# Design review: a minibinder against an ArsR family regulator

The binder covers a mostly helical surface of an ArsR family transcriptional regulator from Alphaproteobacteria, where leucine-rich patches lie beside charged side chains. The 76-residue minibinder meets this surface mainly with its first and third helices. All structures and binding outcomes here are computed, not measured.

Target sequence: MDNDSAIVALGALAQGTRLDAFRLLVRHEPDGLPAGEIAQLLDVPQNTMSSHLGALARAGLIRSERHSRKIIYRADLDRLKALTLFLVKDCCGGRAELCAPLIAELTPCC

Starting binder: SLAEMLRDANEMIRELIKIARNLITALRREGRPVRELDAERRALEEEARNARTLGQKRKVVAKLLAYVINVIVQHG

Predicted complex (target, then binder):
Amino acid sequence: MDNDSAIVALGALAQGTRLDAFRLLVRHEPDGLPAGEIAQLLDVPQNTMSSHLGALARAGLIRSERHSRKIIYRADLDRLKALTLFLVKDCCGGRAELCAPLIAELTPCC
Amino acid sequence: SLAEMLRDANEMIRELIKIARNLITALRREGRPVRELDAERRALEEEARNARTLGQKRKVVAKLLAYVINVIVQHG
């Protein structure tokens, strides 16, 4: 993961509806939710929600899975963890004591 | 280059602050208590304004990310 990819991921989360959708999917791990249900729960038009889910998926923050006739979205917590480790490593530029408390807070997740 | 690294750190700080502000807005809309979380957010924004060196900026990035992850995972 590089700085440009990290900035893209953060930008994808930096919009209110995309953030709400991501938070909702985190709460519904490991099952995920179909796009229609995400749209209904957040009271957002379905085509608008599909556009936001596309942006989150392109950033690698969510994944779609086909289950028979429907598509289920899930938060990609491994991608979020990778982003976290990437950004924390940059803060440790030879000063590991500055990052140790942050690393402890982030692992294990949940 | 140092200039590129500073620019990237500033962009990450900006995006993380947007996320933190949007989290507070969402929690308020949901009727959740935000007083301490909002105070912590304001303190992190102050630290971000005062960060000048690459090391200082990267430390703020890590603190903002920890804050954001904690809110999403623990308070979502």

Every mutation is in the binder. Each round modifies the running best, initially the starting design, and its mutations carry forward only where stated.

## Helix 1 and its neighbours

Round 1 makes p.Lys18Gln/p.Ile19Leu. Binder Lys18 rests on target Ala14, and binder Ile19 on target Leu10, Leu13, Ala14 and Leu19. Predicted affinity increases, and this variant becomes the running best. The new residues keep those contacts except target Leu10, while binder Ile72 gains target Leu19. Leucine's shape may suit this hydrophobic patch better, though neither mutation is tested alone.

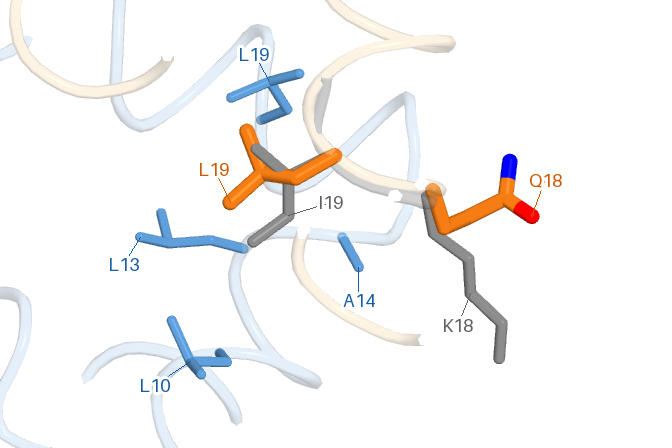
p.Lys18Gln/p.Ile19Leu, with old side chains gray, new ones orange, and target Leu10, Leu13, Ala14 and Leu19 blue. Each close-up shows one of several predicted models, with close polar atoms joined by dashes; the text follows the consensus of the predictions, so the two can differ.

Round 2 tries p.Leu23Glu/p.Ile72Thr. Both original residues touch target Leu19 and Arg23, and binder Ile72, on helix 3, also meets target Phe22. The pair is flagged as probably far looser than the running best in the prediction. No reliable binding arrangement emerges, plausibly because polar groups are costly to bury in place of hydrophobic ones.

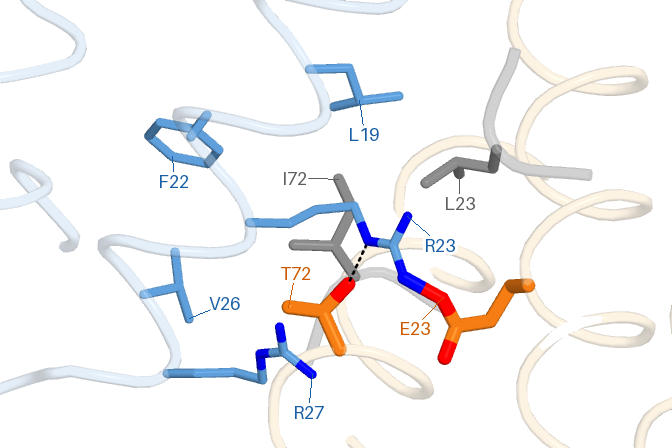
p.Leu23Glu/p.Ile72Thr beside target Leu19, Phe22 and Arg23.

Round 3 introduces p.Ala26Lys/p.Leu27Glu. Both original residues graze target Arg23, the alanine also brushing target Asp20. The predicted binding verdict: much worsened. Binder Lys26 lies against target Asp20, and binder Glu27 forms a salt bridge to target Arg23 while binder Glu30 loses its own. The new ion pair may merely displace an existing one.

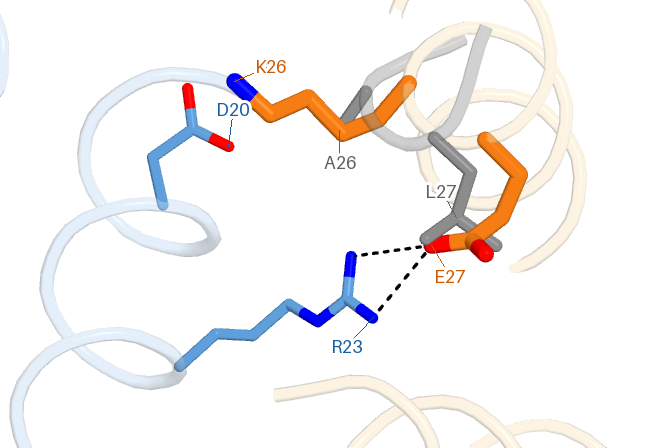
p.Ala26Lys/p.Leu27Glu with target Asp20 and Arg23.

Round 4 makes p.Glu11Met/p.Leu19Phe. Binder Glu11 contacts target Ile7, and binder Leu19 contacts target Leu13, Ala14 and Leu19. Swapped into the running best, the pair severely impairs modelled binding. Methionine keeps target Ile7, but phenylalanine loses target Ala14, and binder Ile72 leaves target Leu19 and Arg23. The ring may be too bulky to let both helices settle.

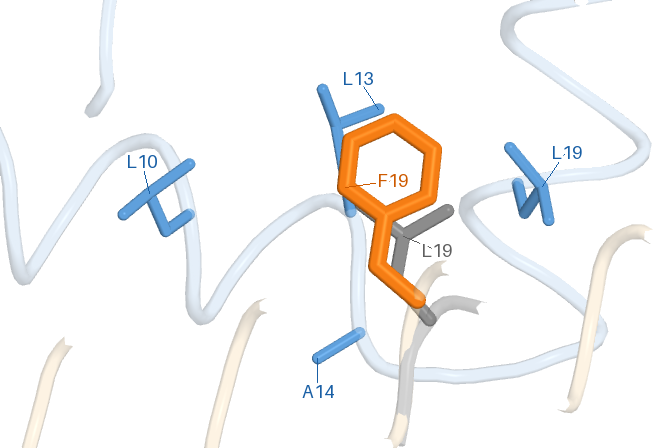
p.Leu19Phe among target Leu10, Leu13, Ala14 and Leu19.

## The polar rim

Round 5 tests p.Asp8Ser/p.Arg32His. Binder Asp8 hydrogen-bonds to target Asn3, touches target Ile7 and lies near target Asp4; the binder's loop residue Arg32 is near target Arg23 and Arg27. Computed affinity falls far below the running best. Serine only skims the target, histidine makes no lasting contact, and binder Ile72 loses target Leu19. The lost hydrogen bond may outweigh any relief of charge repulsion.

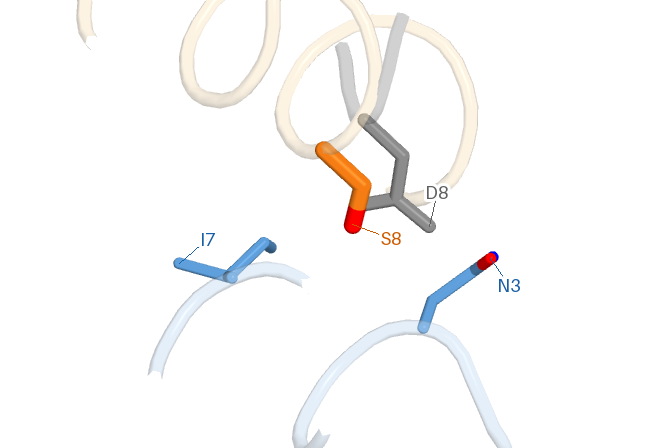
p.Asp8Ser beside target Asn3 and Ile7.

Round 6 brings p.Glu11Tyr/p.Ala26Ile, where the glutamate touches target Ile7 and the alanine brushes target Asp20 and Arg23. The prediction flags this variant as probably much looser. Tyrosine retains target Ile7 and isoleucine reaches target Leu19 and Asp20, but binder Met12 and Glu15 lose target Asn3 and Gly11, respectively. Added bulk may shift helix 1.

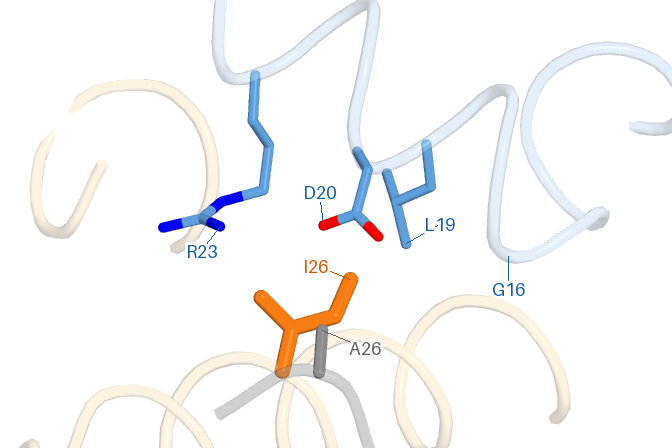
p.Ala26Ile with target Gly16, Leu19, Asp20 and Arg23.

Round 7 makes p.Glu15Ala/p.Ala62Thr. Binder Glu15 covers target Leu10 and Gly11, while binder Ala62 lightly contacts target Val88, Cys91 and Leu106. The verdict on computed binding is much worse. Threonine settles on target Val88, but the new alanine keeps only target Leu10, perhaps leaving the neighbouring glycine poorly covered.

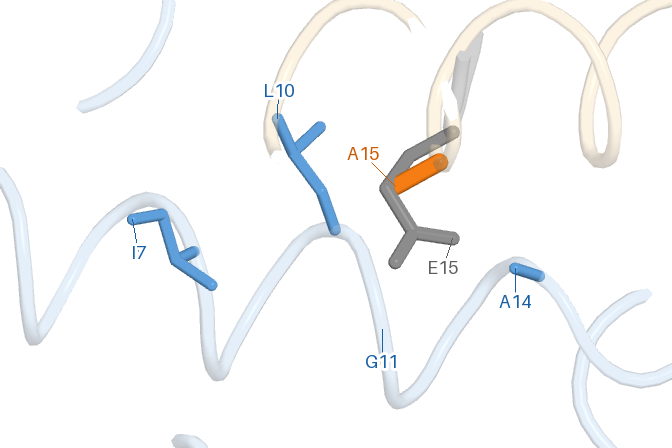
p.Glu15Ala against target Ile7, Leu10, Gly11 and Ala14.

Round 8 tries p.Arg32Glu/p.His75Gln. Binder Arg32 sits near target Arg23 and Arg27, and binder His75 grazes target Arg23. In the running best, this change greatly impairs predicted binding. Glutamate finds no stable partner, glutamine remains marginal, and binder Ile72 loses target Leu19. These small shifts do not explain so large a drop.

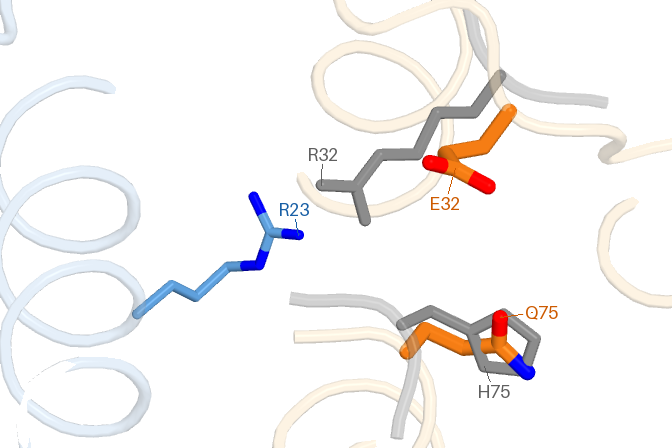
p.Arg32Glu/p.His75Gln near target Arg23.

Round 9 introduces p.Glu15His/p.Gln74Asn. Binder Glu15 lies on target Leu10 and Gly11, whereas binder Gln74 has no consistent contact. Modelled affinity decreases sharply. Histidine keeps both contacts and adds target Ala14, and asparagine stays unengaged, so the contacts leave this result unexplained.

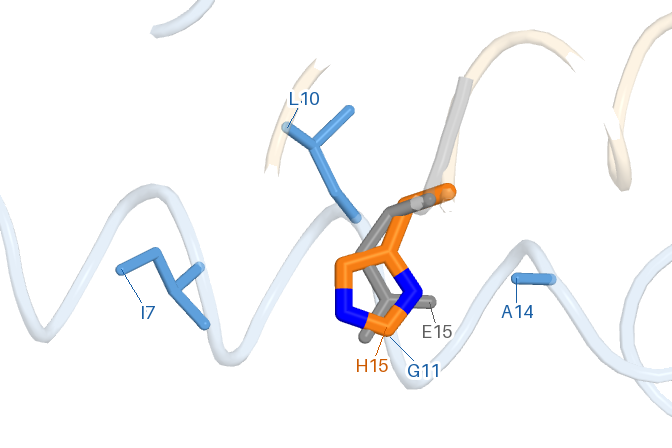
p.Glu15His against target Ile7, Leu10, Gly11 and Ala14.

Round 10 combines p.Asp8Ser/p.Ala26Glu. Binder Asp8 engages target Asn3 and Ile7, and binder Ala26 just reaches target Asp20 and Arg23. Binding is expected to be far looser than in the running best. The binder cannot be placed reliably; a lost hydrogen bond and an acid near target Asp20 could both contribute.

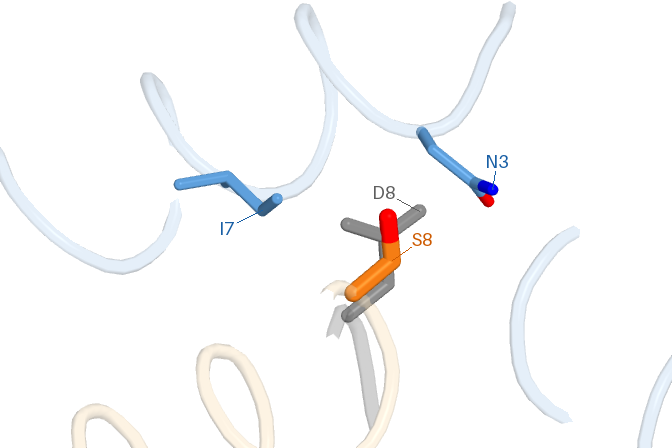
p.Asp8Ser with target Asn3 and Ile7.

## The hydrophobic centre and its edges

Round 11 makes p.Glu30Asn/p.Leu65Phe. Binder Glu30 forms a salt bridge with target Arg23, and binder Leu65 rests against target Thr84 and Leu87. The modelled verdict: greatly worsened binding. The arrangement of the complex is uncertain, and either the missing charge or crowding by the ring might be responsible.

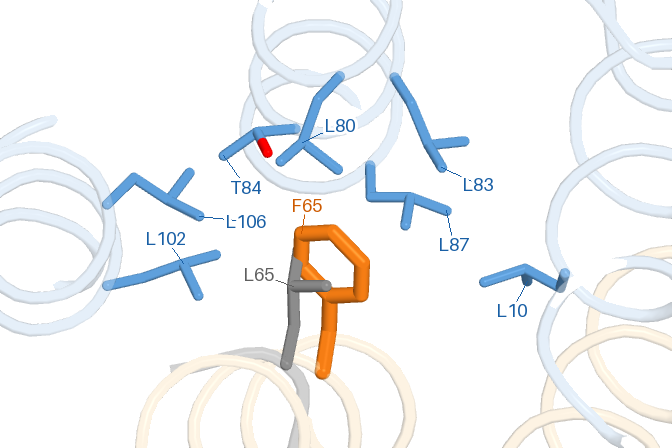
p.Leu65Phe among target Leu80, Leu83, Thr84 and Leu87.

Round 12 tests p.Leu23Lys/p.Ala26Leu. Binder Leu23 contacts target Leu19 and Arg23, while binder Ala26 skims target Asp20 and Arg23. The swap severely impairs computed binding, and no dependable complex results. Lysine near target Arg23 may add repulsion to a loss of hydrophobic packing.

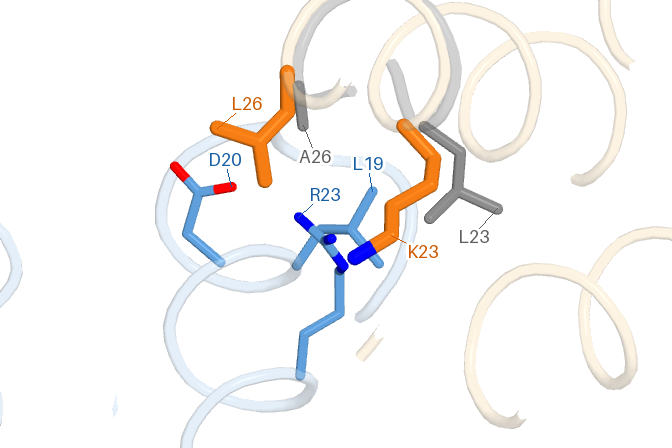
p.Leu23Lys/p.Ala26Leu overlaid on the running best's pose, with target Leu19, Asp20 and Arg23.

Round 13 applies p.Arg58Thr/p.Lys59Ala to helix 3. Binder Arg58 leans on target Asp90, and binder Lys59 grazes target Cys91. Predicted affinity decreases greatly, and the binder's placement becomes unreliable. Removing two positive charges near target Asp90 may weaken electrostatic attraction.

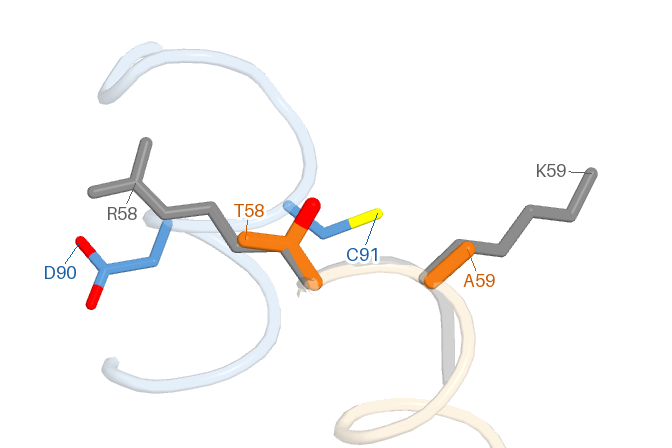
p.Arg58Thr/p.Lys59Ala overlaid on the running best's pose, with target Asp90 and Cys91.

Round 14 makes p.Glu11Lys/p.Gln18Phe, whose original residues touch target Ile7 and Ala14, respectively. The prediction flags it as probably far looser. Without a trustworthy structure, the effects of the charge reversal and the bulky ring cannot be traced.

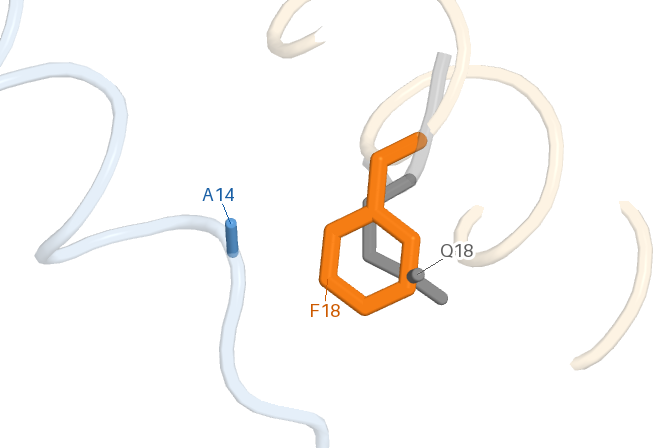
p.Gln18Phe beside target Ala14.

Round 15 pairs p.Leu19Phe/p.Ile69Val. Binder Leu19 meets target Leu13, Ala14 and Leu19, and binder Ile69 meets target Leu80 and Thr84. The predicted verdict is much weaker binding. Valine trades target Thr84 for Leu106. As in round 4, phenylalanine loses target Ala14 and binder Ile72 loses target Leu19 and Arg23, which suggests the ring fits poorly.

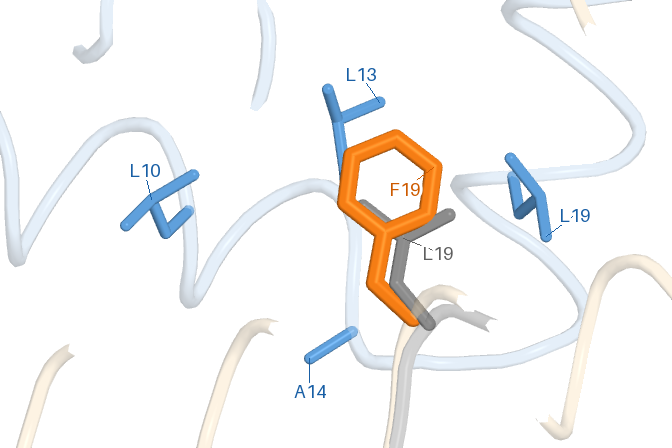
p.Leu19Phe with target Leu10, Leu13, Ala14 and Leu19.

## Helix 3 and the binder's C-terminus

Round 16 introduces p.Leu65Ala/p.Gly76Ala. Binder Leu65 touches target Thr84 and Leu87, and the backbone of binder Gly76 hydrogen-bonds to target Arg27. The change boosts predicted binding, and both mutations carry forward. Binder Ala65 keeps target Leu87, binder Ala76 meets target Val26, and binder Ala62 gains target Val88, although binder Ala66 and Ile72 lose target Leu106 and Arg23, respectively. A smaller residue at 65 may let helix 3 reseat, or the terminal methyl group may supply the gain.

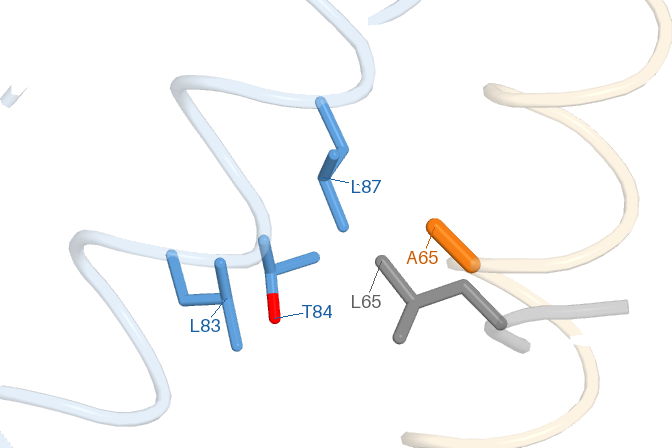
p.Leu65Ala against target Leu83, Thr84 and Leu87.

Round 17 makes p.Ala66Val/p.Ile69Trp. Binder Ala66 brushes target Leu106, and binder Ile69 contacts target Leu80 and Thr84. Computed affinity increases, making this the running best. Valine contacts target Leu102, Glu105 and Leu106. Tryptophan spans target Leu80, Lys81, Thr84, Leu106 and Cys109 and hydrogen-bonds to the backbone of target Thr107. Binder Asn70 gains hydrogen bonds to the backbone of target Glu105 and Thr107, while binder Ile72 loses target Phe22. Together, the larger side chains probably secure the target's C-terminal tail.

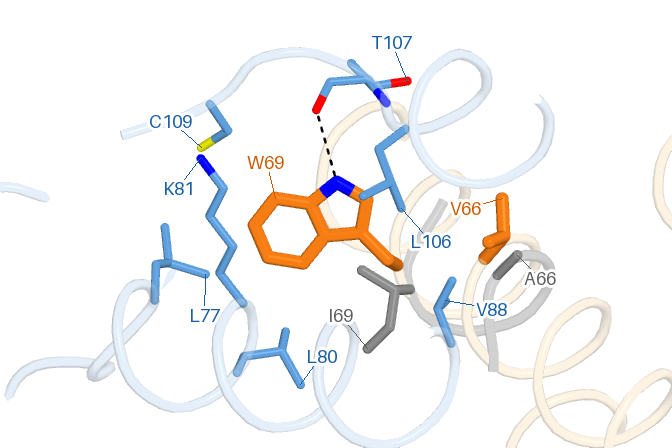
p.Ala66Val/p.Ile69Trp among target Leu80, Lys81, Leu106, Thr107 and Cys109.

## The whole interface

The best design carries p.Lys18Gln/p.Ile19Leu/p.Leu65Ala/p.Ala66Val/p.Ile69Trp/p.Gly76Ala. It is predicted to bind far better than the start, with a confidently modelled interface.

Final binder: SLAEMLRDANEMIRELIQLARNLITALRREGRPVRELDAERRALEEEARNARTLGQKRKVVAKLAVYVWNVIVQHA

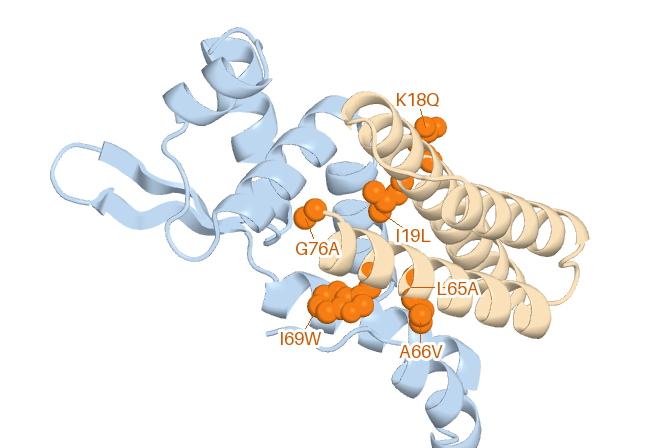
The final complex, with the target pale blue, the binder pale orange, and side chains that differ from the start as orange spheres.

Because mutations come in pairs, preferences at single positions are inferences. On binder helix 1, the predictions favor hydrophobic Met12, Leu16, Leu19 and Leu23 against the patch running from target Ile7 to Leu19. On binder helix 3, they favor small Ala65 with Val66 and Trp69, the latter two reaching the target's C-terminal stretch, followed by hydrophobic Ile72 and a terminal Ala76.

Around the rim, the predictions favor keeping binder Asp8 hydrogen-bonded to target Asn3, along with the salt bridges from binder Arg29, Glu30 and Arg58 to target Asp20, Arg23 and Asp90, respectively. Binder Glu11, Glu15 and Arg32 also appear worth retaining, for less obvious reasons. In the binder, the predictions disfavor phenylalanine at 19 or 65, either charge at 23, and every larger replacement tried for Ala26.